The target is a NUDIX domain-containing protein from a Clostridiaceae bacterium.

Target sequence: MIKVTFHSDTEVDEKNLIIAIIASIYNKKWVFCKHSKRGTFEMPAGRREKNESIENTARRELYEETGATKFDLYPVSVYSVIENHQTNYGKLFFADIKVMKRIPEGSEMDFIILSDNLPEKLTYEYIQTKLFEKALEYAISNSFISS

Starting nanobody, numbered sequentially along the chain: QVQLVESGGGSVQAGGSLRLSCAASGNISILYTMGWFRQAPGKEREGVAALVPITGITYYADSVKGRFTVSLDNAKNTVYLQMNSLKPEDTALYYCAATEIILSNKWTREEYYAYWGQGTQVTVSA

Predicted complex (target, then binder):
């Protein structure tokens, strides 16, 4: 059983946030990356590196996976995933991408798509669906996307 | 429901120039990468150039860099391939191709392109 829960920033120490995930738009459409090995779509995401803030993780991963070089980045929520009695914490961001360049060499992503909706073949479908719904709510509430 | 139609092929002497055109029609709003492939007799089809209209990024095979230029006329929904300093090795059937995805480093992978023209022949004599 997998459970996704959202938390306030003060409930979880940043040192425990291991993943940044970024729900991103470009030209009013959502950005998803196709993973070269898994063959499924993902929101841009990655693990925090040593001595890296979770916000800098988000900025780095967004560039590395989409080629975005200019964007506005907003925190949306800290979240937890509970699976098999293990709890992992991450942070969900929203990004409004302004400039997209070539995806850097060495990326694990084959290409990106621009989509109005969630794609059908998601990596970790349940988790990404919950996170995307939260980010969509944020984007609508802040007038980035029309309802 | 996208149709791609190439034109502008022909015969030219080495050192000459040609401009290929690819007119796109139908549901073209879904096209995010457009490109040119070529196939010489007895060889595999290879990527020549590609363009991502929404970002303006272009890609070129090493063999054509500095000689070929890909461009887009948004008003006519037409992609061009300007081919200068042509060599006999450029002789091939040239195809226009397009896809609904934004390609980057893998722009030469023909399996990612969903829409294809029928091709236009370019012949470069020594």

All structures and effects on binding described here are computed predictions, not measurements.

The first design combines the binder edits Y59R and K106H, which push predicted binding sharply downward. In the starting nanobody, Y59 in CDR2 rests against target R102, and K106 in CDR3 forms a salt bridge with target D110. The variant cannot be placed reliably on the target. A mostly uncharged histidine would forfeit the salt bridge, and arginine could repel R102, but the two effects cannot be separated. Neither edit is kept.

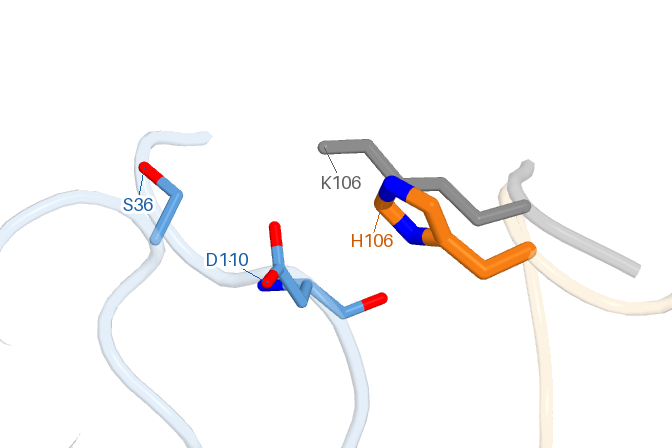
K106H near target S36 and D110, with the old side chain in gray, the new one in orange and target residues in blue. In every panel, a dashed line is a polar contact in that particular model; only those that persist from model to model count as bonds in the text.

The next design, T55N with K106R, is predicted to enhance affinity. In CDR2, N55 trades threonine's contact with target Y26 for a hydrogen bond to the backbone of target M100, while R106 preserves the salt bridge to D110. The gain comes despite lost hydrogen bonds from binder I54 and N105, and either edit could be responsible. This becomes the best design so far.

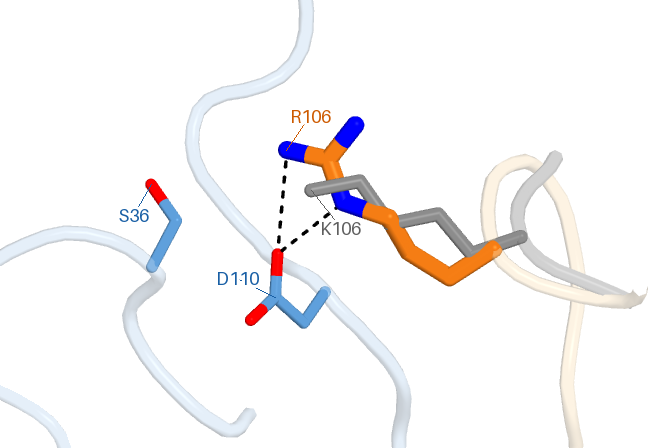
K106R with target S36 and D110.

Consider I57D with T58W, both in CDR2. Relative to the best design so far, predicted affinity is essentially unchanged. I57 lies against target K101 and R102, whereas D57 hydrogen-bonds to the R102 backbone. Position 58 loses its own backbone hydrogen bond to R102, which the tryptophan only grazes. Gains and losses may cancel, and the pair is not retained.

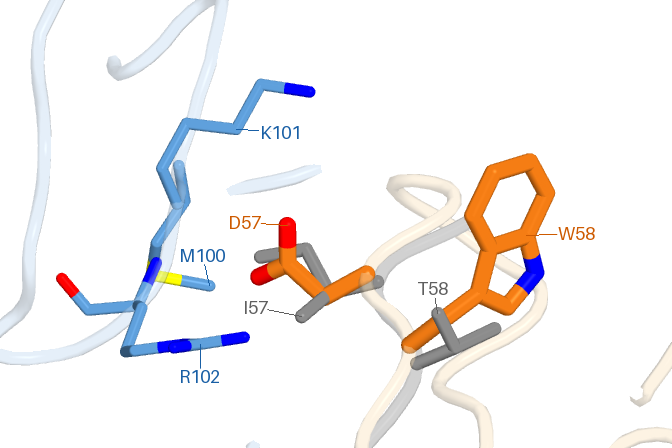
I57D and T58W with target M100, K101 and R102.

For the I101R variant, predicted affinity rises. This CDR3 position contacts target F111 both before and after the edit, and binder N105 regains a hydrogen bond to the backbone of target I103. Arginine can lay its long chain and charged tip against an aromatic ring, which may suit F111, although the contacts do not establish the cause. I101R is carried forward.

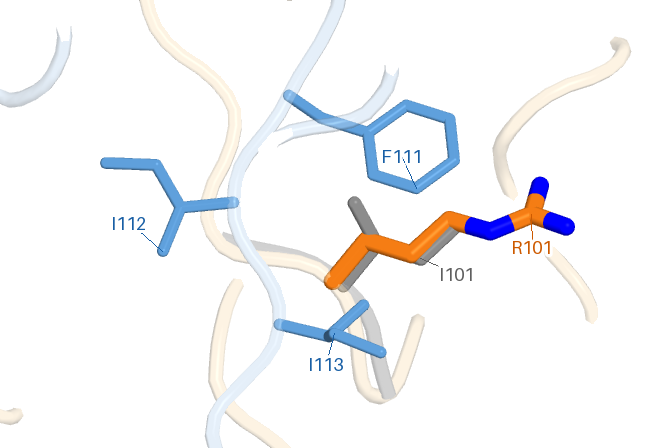
I101R with target F111, I112 and I113.

N105P, also in CDR3, pushes predicted binding downward. N105 hydrogen-bonds to the backbone of target I103 and P104, while the proline only brushes target I103 and M109. Proline cannot donate hydrogen bonds, and in this version of the loop it appears to offer little packing in return. The edit is dropped.

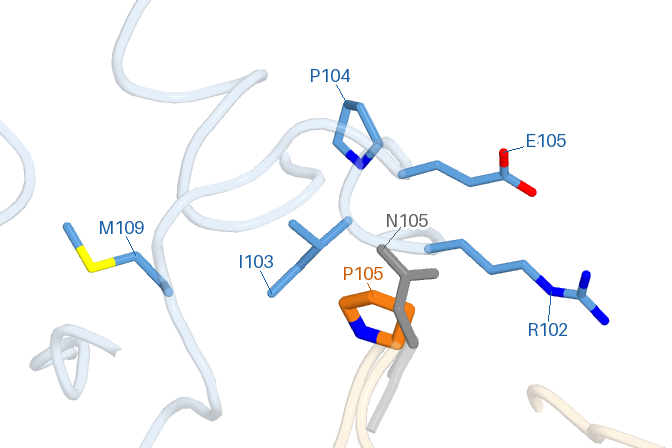
N105P with target R102, I103, P104, E105 and M109.

The pair I57V and Y112F is predicted to enhance affinity. The smaller V57 stays against target R102 but no longer reaches K101. In CDR3, F112 loses the tyrosine's hydrogen bond to target D110, yet its ring still lies against D110 and F111. Binder S104 also shifts its hydrogen bonding from the backbone of target I103 to that of M109 and D110. The loop may be seated better, though neither edit can be credited alone. Both join the best design so far.

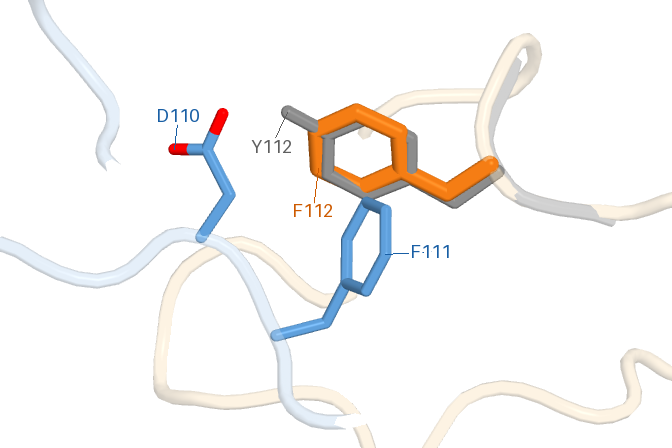
Y112F with target D110 and F111.

Consider L103D in CDR3. Predicted affinity is greatly lowered. L103 sits against the ring of target F111, and with aspartate no dependable binding arrangement emerges. The edit removes a hydrophobic contact and introduces a negative charge near target D110, both plausible penalties. Leucine stays.

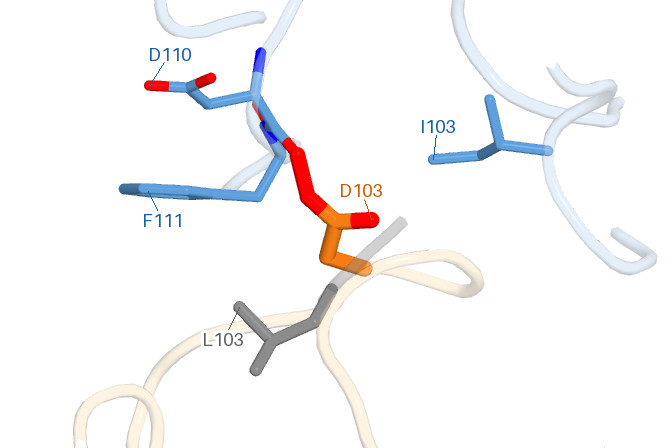
L103D with target I103, D110 and F111.

For the design with N55Y and R106N, predicted affinity falls steeply. Y55 gives up the hydrogen bond to the M100 backbone, forms one to the backbone of target T66 and spreads across target M100, K101 and R102. Binder V57 and T58 lose their hold on R102, perhaps displaced by the ring. R106 had been bonding to the backbone of target S107 and M109 and pairing with D110, but N106 manages only a hydrogen bond to the D110 backbone. Either bulk or lost charge could explain the result, and both edits are discarded.

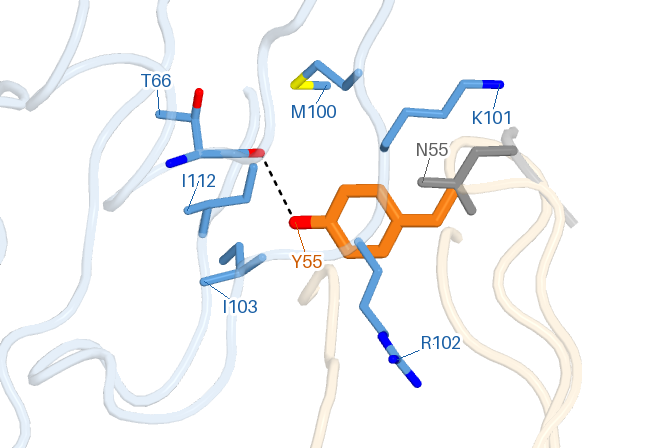
N55Y with target T66, M100, K101, R102, I103 and I112.

Together, R101W and I102L push predicted binding downward. W101 contacts target I113 as well as F111. L102 keeps the backbone pairing with target I112 but loses isoleucine's contact with target L114, and binder S104 releases the M109 and D110 backbone. The added aromatic surface apparently does not make up for these changes, so the best design so far stands.

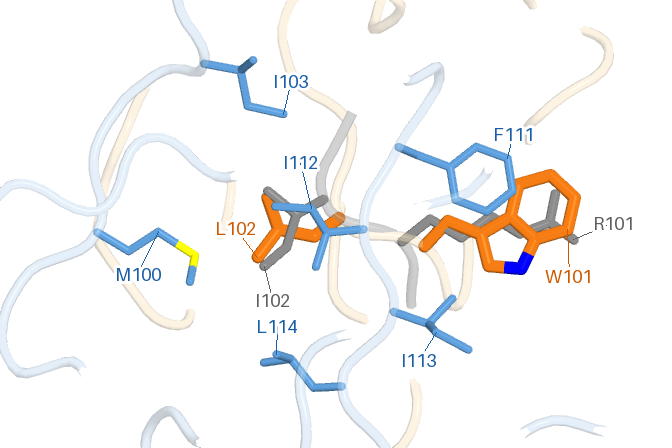
R101W and I102L with target M100, I103, F111, I112, I113 and L114.

The combination of V57Q, S104K and F112K is predicted to reduce affinity severely, and it yields no credible model of the complex. The edits replace the nonpolar contacts of V57 with target R102 and of F112 with target D110 and F111. They also put a long, charged side chain where small S104 fits against the target backbone. Any of these could be disruptive, and none is adopted.

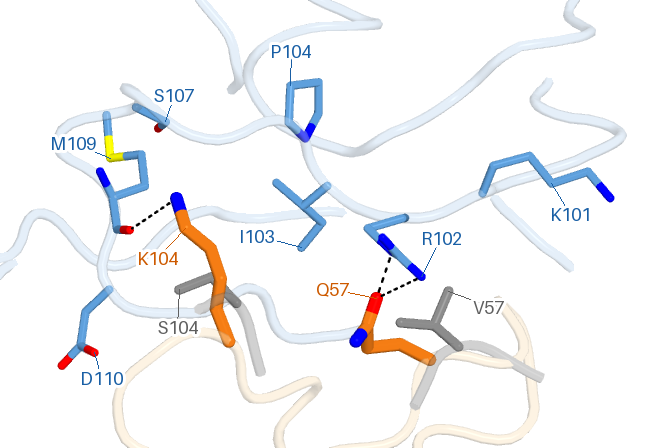
V57Q and S104K with target K101, R102, I103, P104, S107, M109 and D110.

Consider N55I, T58Q and I102L. Predicted affinity is lowered. I55 exchanges the hydrogen bond to target M100 for nonpolar contact with Y26 and M100. Q58 loses the backbone bond to target R102 and finds no lasting partner, while V57 also leaves R102. L102 retains its contacts with target I112 and L114 this time, so a looser CDR2 is a plausible cause, although leucine is not cleared. The edits are set aside.

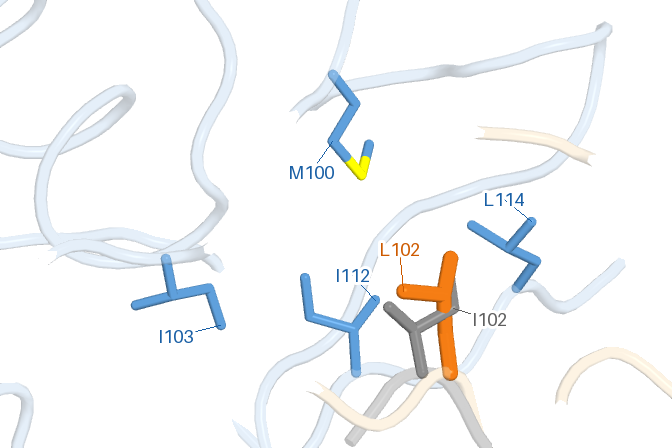
I102L with target M100, I103, I112 and L114.

For the design with Y32L, S104G and N105P, predicted affinity rises. In CDR1, L32 maintains the tyrosine's contact with target L114. G104 gives up serine's hydrogen bonds and only skims the target. P105 replaces a hydrogen bond to the backbone of target E105 with packing against I103 and E105. Proline was unfavorable earlier, so a flexible glycine beside it may let the loop accommodate its ring, though Y32L or the intervening edits could also matter. All three enter the best design so far.

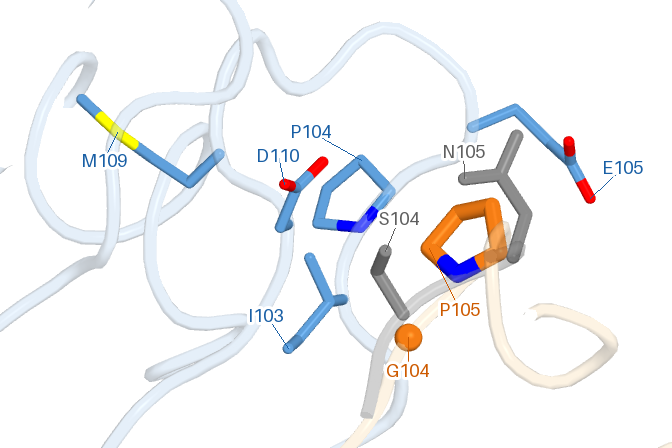
S104G and N105P with target I103, P104, E105, M109 and D110.

R106K leaves predicted binding about where it was. Lysine lacks arginine's hydrogen bonds to the backbone of target S107 and M109 but keeps the salt bridge and packing with D110. This suggests that the charge pair matters more than the extra bonds. R106 is retained.

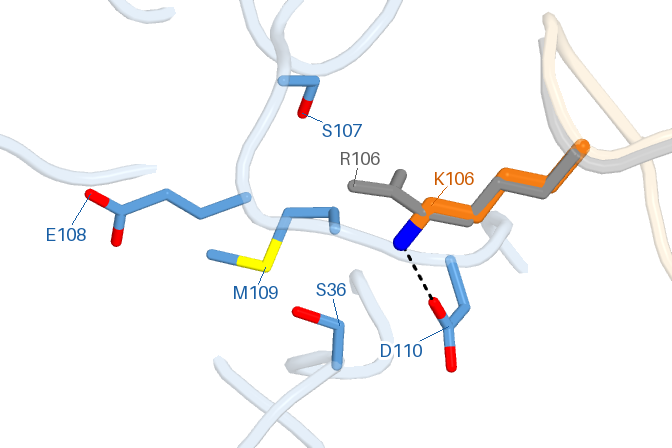
R106K with target S36, S107, E108, M109 and D110.

The pair I54Q and P105K is predicted to reduce affinity strongly. In CDR2, I54 rests on the ring of target Y26, whereas polar Q54 makes only glancing contact with Y26, N27 and L114. K105 hydrogen-bonds to the backbone of target E105 but loses proline's contact with I103, and binder R106 releases target S107. Lost hydrophobic packing at either position could contribute, and neither edit is kept.

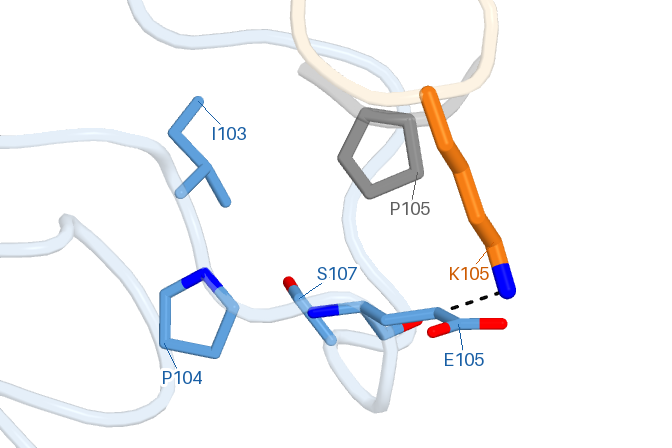
P105K with target I103, P104, E105 and S107.

Consider L103N. Predicted affinity is lowered. Asparagine is close to leucine in size, yet it makes only faint contact with target I103, D110 and F111 in place of leucine's packing against F111. Since both neutral asparagine and charged aspartate do worse here, the position appears to need hydrophobic character. L103 remains.

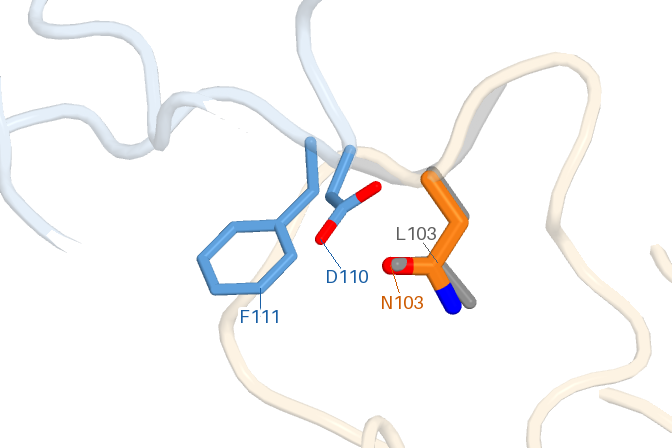
L103N with target D110 and F111.

For the design with N55G and Y59R, predicted affinity stays level. G55 loses the hydrogen bond to the backbone of target M100. R59 remains against target R102, now bringing like charges together, but adds a salt bridge to target E105 and a hydrogen bond to the I103 backbone. These effects may offset one another. Arginine is thus tolerated at 59 in this setting, which points tentatively to K106H in the first design. Neither edit is carried forward.

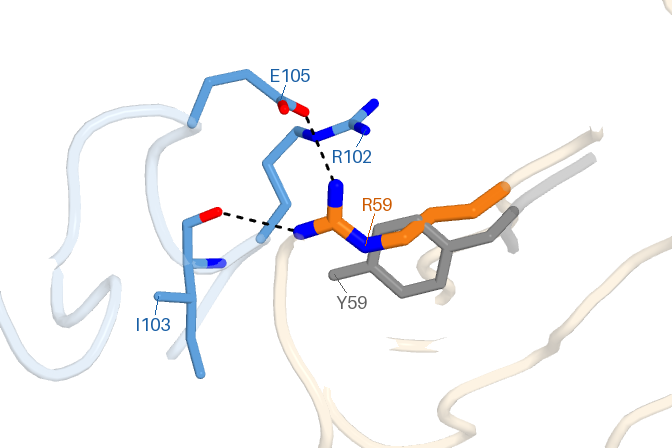
Y59R with target R102, I103 and E105.

The best design overall carries Y32L, T55N, I57V, I101R, S104G, N105P, K106R and Y112F. It is predicted to bind far better than the starting nanobody, with a confidently modelled interface.

Final sequence: QVQLVESGGGSVQAGGSLRLSCAASGNISILLTMGWFRQAPGKEREGVAALVPINGVTYYADSVKGRFTVSLDNAKNTVYLQMNSLKPEDTALYYCAATERILGPRWTREEFYAYWGQGTQVTVSA

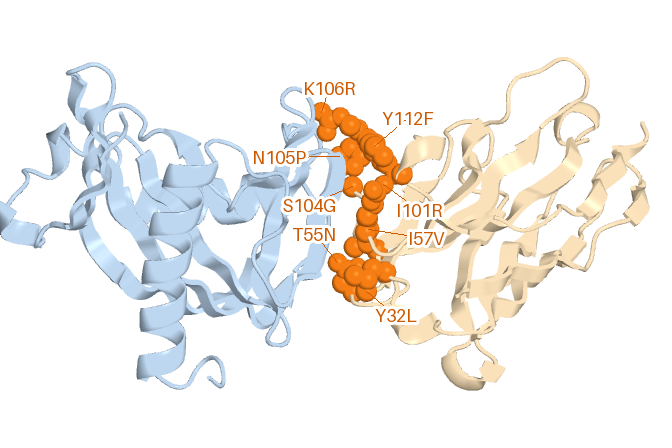
The final complex, with the target in pale blue, the binder in pale orange and side chains that differ from the start as orange spheres.

The predictions favor a binder whose CDR3 lies along the target strand from D110 to L114. Binder I102 pairs its backbone with target I112, while hydrophobic L103, aromatic F112 and R101 gather around target F111. Arginine or lysine at binder 106 supplies a salt bridge to target D110. Proline at 105 fits against target I103 and E105 in the design that also has G104, and L32 covers target L114. In CDR2, the favored arrangement places nonpolar I54 on target Y26, N55 at the M100 backbone, and V57, T58 and Y59 along R102.

The clearest thing to avoid is a polar or acidic side chain at binder 103, followed by proline at 105 without supporting edits. With less certainty, because the edits came in combinations, the predictions also disfavor losing the positive charge at 106, a polar residue at 54, a large ring at 55, leucine at 102 and lysine at 104 or 112.